The target is the small ribosomal subunit protein bS20 from Actinomycetes.

Target sequence: MFEAPPLSSHEWPGERARTPTADQKDTQFDMANIKSQIKRNKQNEKAHERNKAVKTALKSAVRKFREAAETGDKETALEAGRLAAKKLDKAVSKGVIHKNQAANRKSAIAKKAASL

Starting nanobody, numbered sequentially along the chain: EVQLVESGGGLVQPGGSLRLSCAASGFTFSDYDLSWVRQAPGKGLEWIGRIDDDGDTQYNPSLKSLVTISRDNSKNTLYLQMNSLRAEDTATYYCATSDTLSIGRYEVEYWGQGTTVTVSS

Every structure described here, and every gain or loss, is a computational estimate rather than a measurement.

The first step makes the replacement L101I in the binder's CDR3, and it is predicted to destabilize the complex severely. In the parent, meaning the best design so far, L101 rests against target L58, K59 and R105, and its backbone hydrogen-bonds to that arginine. With isoleucine, no reliable binding arrangement emerges. Both side chains are hydrophobic and equal in size, so the difficulty probably lies in shape: isoleucine branches closer to the backbone.

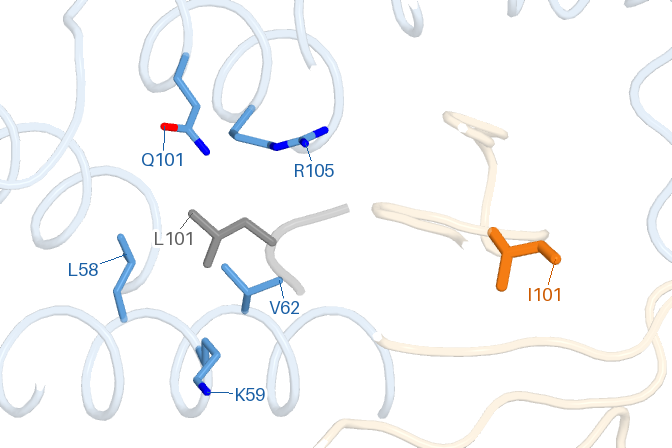
L101I laid onto the parent's pose near target L58, K59 and R105, with the old side chain gray, the new one orange and target residues blue. The close-ups each come from a single predicted structure, whose polar contacts are dashed; some don't hold up in repeat predictions, and the text doesn't count them.

Next comes T100K, also in CDR3, which scores far below the parent. The threonine lies against target K59, whereas the lysine variant cannot be placed with confidence. A long, positive side chain beside a target lysine may bring both crowding and repulsion.

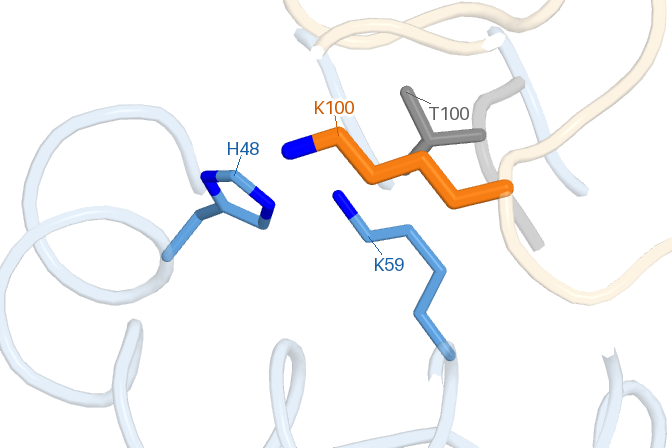
T100K shown with target H48 and K59.

The CDR2 replacement D53W is predicted to be very damaging. D53 forms a salt bridge with target K59, and the tryptophan variant has no well-defined position on the target. A bulky neutral ring cannot supply that charge pairing, though its size could matter as much as the missing charge.

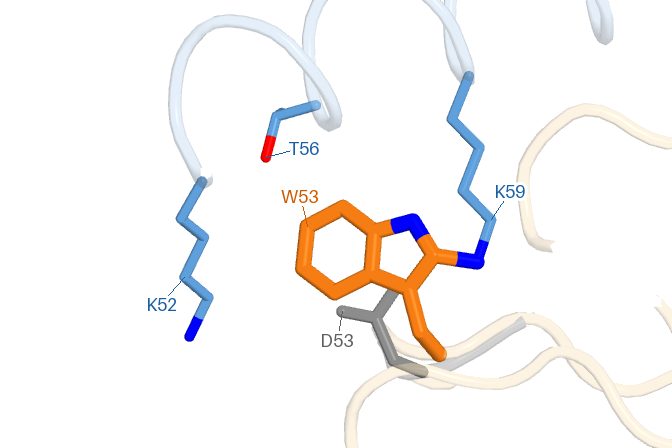
D53W shown with target K52, T56 and K59.

With S102G and Y106D together in CDR3, the modelled interface deteriorates sharply. In the parent, the backbone of S102 hydrogen-bonds to target R66, while Y106 has no lasting contact. The variant's placement is uncertain. Glycine retains the backbone groups but may loosen the loop, and losing the tyrosine could also alter its shape, so neither can be singled out.

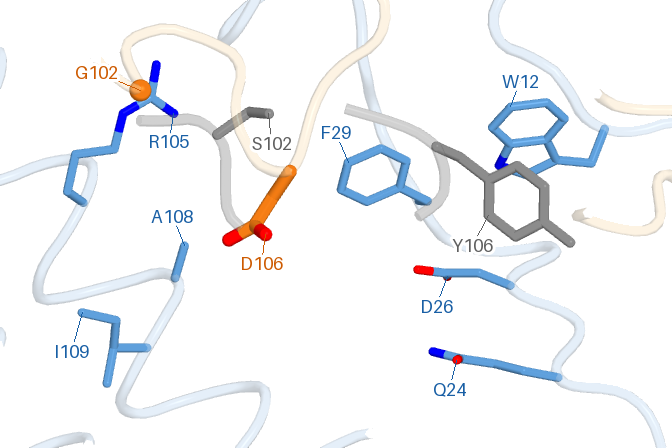
S102G and Y106D laid onto the parent's pose, with target residues including R105, A108 and I109.

Pairing Q58W in CDR2 with D99W in CDR3 is predicted to destabilize the complex greatly. Binder Q58 hydrogen-bonds to the backbone of target R66 and lies against both R66 and E70, while D99 forms a salt bridge with target R105. The double variant finds no dependable fit. Either large ring might disrupt these polar contacts.

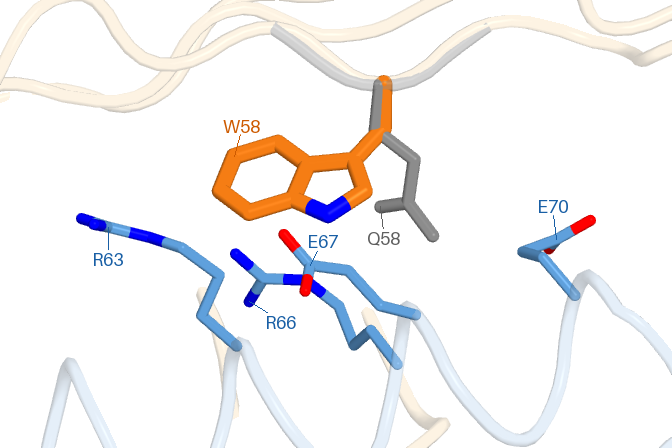
Q58W laid onto the parent's pose near target R63, R66, E67 and E70.

The next step combines G104F and R105Y in CDR3 and scores below the parent. G104 has no regular partner on the target, but binder R105 forms a salt bridge with target E70. How the variant would sit is unclear. Loss of the positive charge is one plausible cause, and a ring in place of a flexible glycine is another.

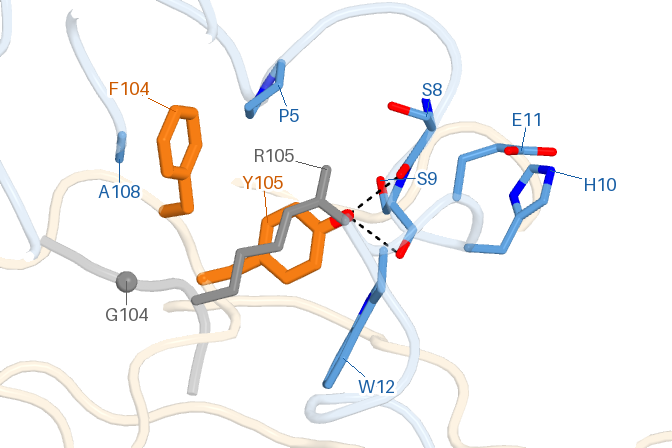
G104F and R105Y shown with target residues including H10, E11, W12 and A108.

D52R in CDR2, made together with V108P in CDR3, is predicted to be highly damaging. D52 lies against target R63 and forms salt bridges with R63 and R66, while binder V108 makes no consistent contact. No convincing complex is obtained for the variant. Arginine would face two like charges, and proline could separately distort the CDR3 backbone.

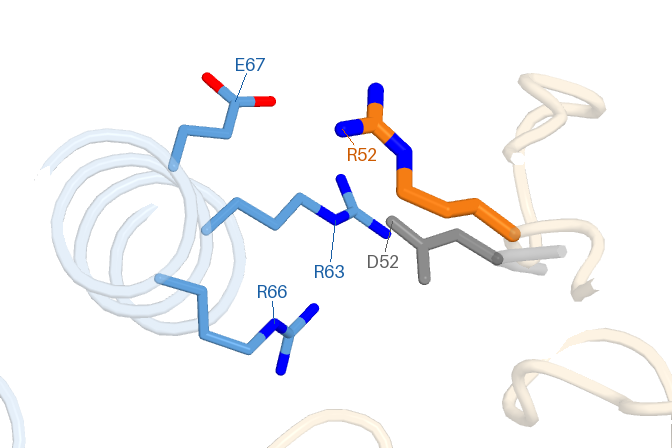
D52R shown with target R63, R66 and E67.

The CDR3 replacement E109Y scores far below the parent. Binder E109 has no persistent contact with the target, yet the tyrosine variant lacks a trustworthy binding position. The contacts do not explain this result.

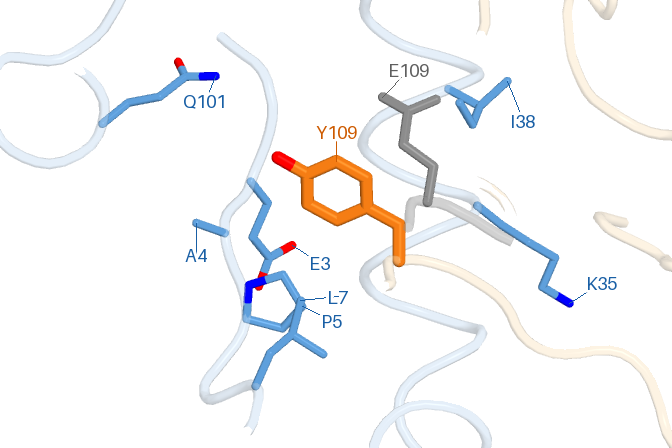
E109Y shown with target residues including P5, L7, K35 and I38.

With D56L in CDR2, the modelled interface improves. The aspartate lies against target R63 and forms a salt bridge with it, but also sits near the negative target E67. Leucine keeps the packing on R63 as the binder shifts position. Relief of the repulsion may outweigh the lost salt bridge, and leucine suits the hydrocarbon stretch of an arginine side chain. D56L is carried forward in the new parent.

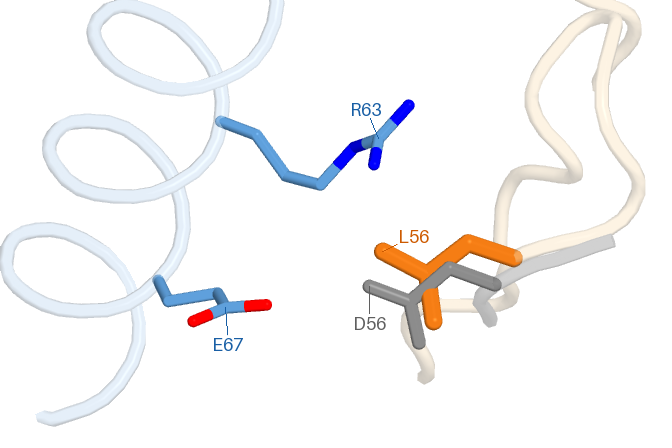
D56L shown with target R63 and E67.

On that background, Y32R in CDR1 is predicted to destabilize the complex. The tyrosine has no steady partner, whereas arginine forms a salt bridge with target E45 and both hydrogen-bonds to and rests against target H48. The binder moves, however, and its Q58 loses packing against target R66. The added contacts may come at the price of a poorer fit elsewhere.

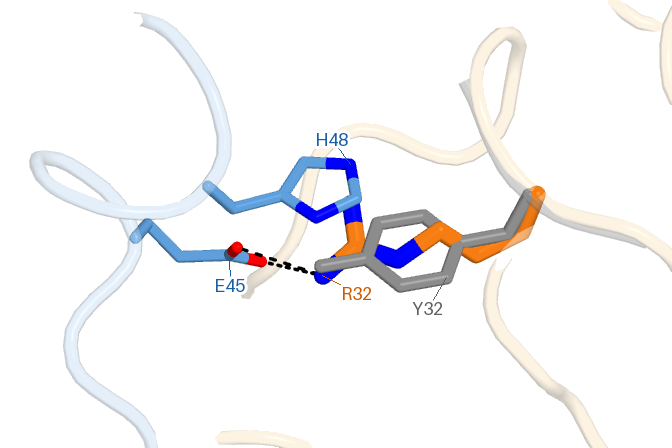
Y32R with target E45 and H48, the parent laid onto the variant's pose.

At the same position, Y32K is predicted to be advantageous. Like the tyrosine, the lysine makes no sustained target contact, although the binder's placement changes. The contacts leave the gain unexplained, and positive charge alone is an insufficient reason, since arginine carries it too. The parent now contains Y32K and D56L.

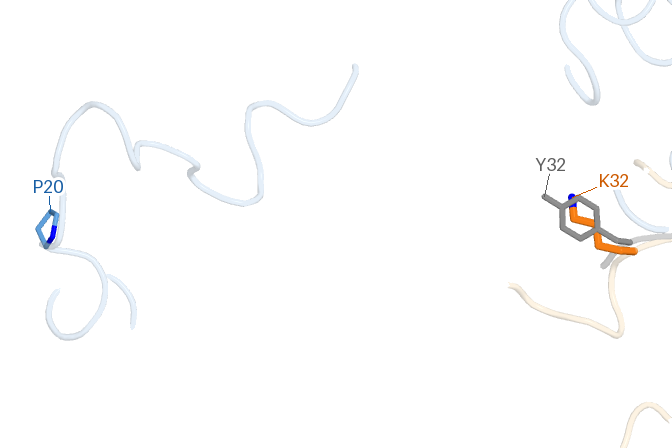
Y32K shown with target P20.

L101I is then tried in this parent and scores far below it. Here leucine touches target K55, L58 and K59. Isoleucine keeps L58 and the backbone hydrogen bond to target R105, and packs against that arginine, but loses both lysines. In the shifted complex, binder I103 also meets target R105, while Q58 loses its hydrogen bond to the backbone of target R66. A small change in branching appears to be felt as far away as CDR2.

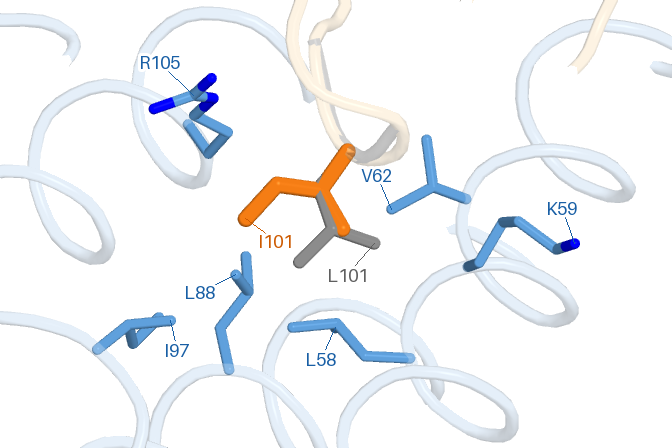
L101I with target residues including L58, K59 and R105, the parent laid onto the variant's pose.

Together, D54Q in CDR2 and R105K in CDR3 are predicted to stabilize the complex. Position 54 gives up its salt bridge with target R63 and only grazes target K59. Lysine at 105 preserves the salt bridge with target E70 and adds packing against it. As the binder resettles, Q58 gains contact with target E67 and framework P61 with target E70, while D52 loses its salt bridge with target R66. A closer fit around the two glutamates may compensate for the lost charge pairs, but the credit cannot be assigned to either replacement. Both join the parent.

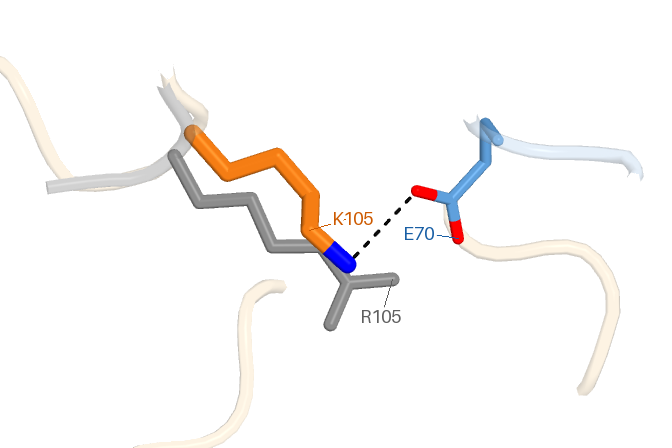
Binder R105K shown with target E70.

The replacement L101E in CDR3 is predicted to be severely damaging. The parent's leucine nestles among target K55, L58, K59 and R105, and with glutamate the binder has no clear resting place. Although three of those neighbours are positive, their hydrocarbon stems and L58 probably form a nonpolar surface where burying a charge is costly.

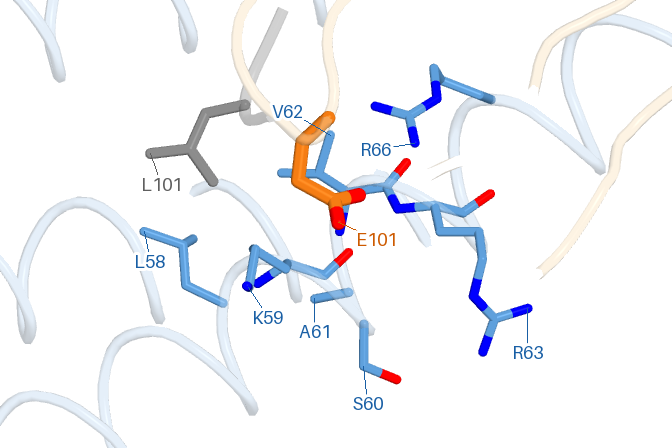
L101E laid onto the parent's pose, with target residues including L58, K59 and V62.

After T100W in CDR3, the modelled interface deteriorates greatly. Threonine touches only target K59, while tryptophan also reaches target K55, L58 and I97. The binder shifts, so that its L101 exchanges target K59 for target Q101, and D99 loses its salt bridge with target R105. Taken with T100K, this suggests that a large side chain here displaces useful neighbours, even when it makes contacts of its own.

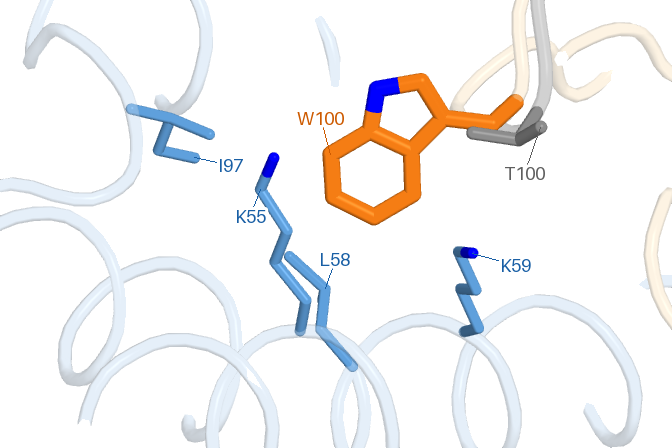
T100W with target K55, L58, K59 and I97, the parent laid onto the variant's pose.

R50Y in CDR2 scores far below the parent. Binder R50 lies against target R66 despite their like charges. Tyrosine would remove that apparent repulsion, yet the variant cannot be positioned reliably. Arginines can stack, and R50 may also help organize the binder's nearby acidic residues, but the contacts do not establish the reason.

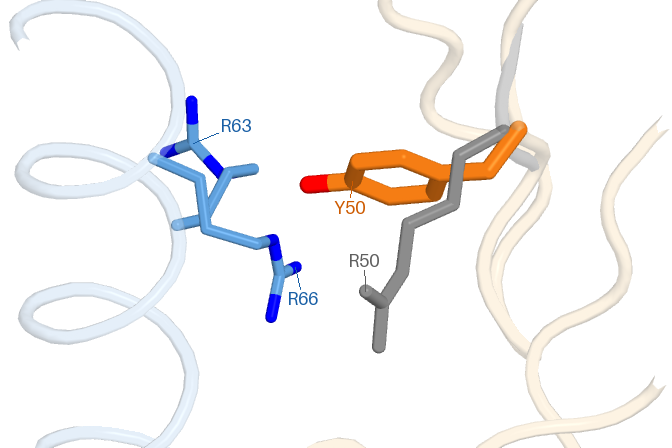
R50Y laid onto the parent's pose near target R63 and R66.

The CDR3 replacement K105H is predicted to destabilize the complex substantially. Lysine offers target E70 both packing and a salt bridge, whereas histidine offers only a hydrogen bond, and the binder moves. Being shorter and mostly uncharged at neutral pH, histidine is probably a poorer partner for this glutamate. The parent keeps its lysine.

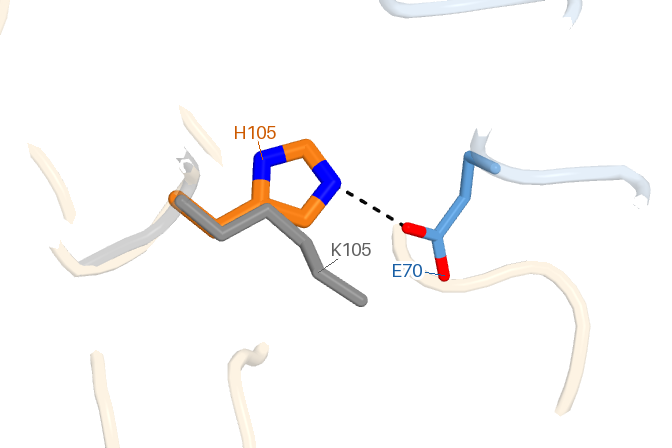
K105H with target E70, the parent laid onto the variant's pose.

The best design overall carries Y32K, D54Q, D56L and R105K. It scores far above the starting nanobody, and its interface is predicted with confidence.

Final sequence: EVQLVESGGGLVQPGGSLRLSCAASGFTFSDKDLSWVRQAPGKGLEWIGRIDDQGLTQYNPSLKSLVTISRDNSKNTLYLQMNSLRAEDTATYYCATSDTLSIGKYEVEYWGQGTTVTVSS

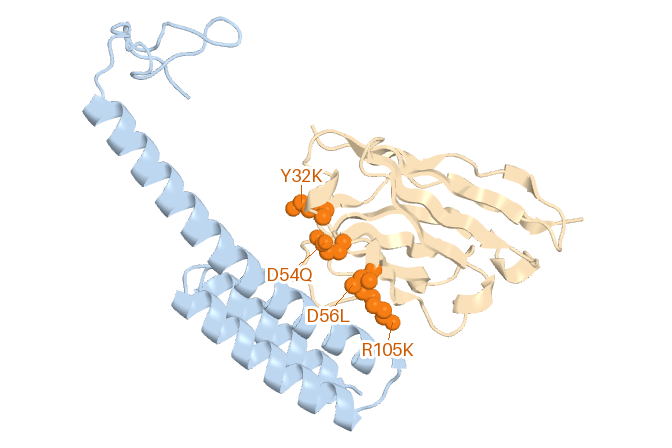
The whole final complex, with the target pale blue, the binder pale orange and the side chains of Y32K, D54Q, D56L and R105K as orange spheres.

Against this largely helical site, the predictions favor a CDR3 with closely fitted hydrophobic side chains. Binder position 101 prefers leucine, which lies against target K55, L58, K59 and R105, and position 100 prefers the compact threonine. Binder I103 covers target F65, A108 and I109, although no step tests an alternative there.

Around these contacts, the favored design pairs binder D33 with target R66, D53 with target K59, and D99 and E107 with target R105. Binder Q58 and S102 add hydrogen bonds to target R66. Target E70 appears to want a long, positive side chain at binder position 105, with framework W47 and P61 packed alongside. Not every salt bridge needs keeping: leucine is preferred to aspartate at binder position 56, near target E67, and the best design does without the starting salt bridges at positions 52 and 54. Arginine at binder position 50 and lysine at 32 are also favored, for reasons the contacts leave open.

The predictions argue against isoleucine or glutamate at binder position 101, large side chains at 100, tryptophan at 53, histidine at 105, and tyrosine at 50 or 109. They also disfavor extra contacts, such as those of arginine at 32 or tryptophan at 100, that come at the expense of the existing fit against target R66 or R105.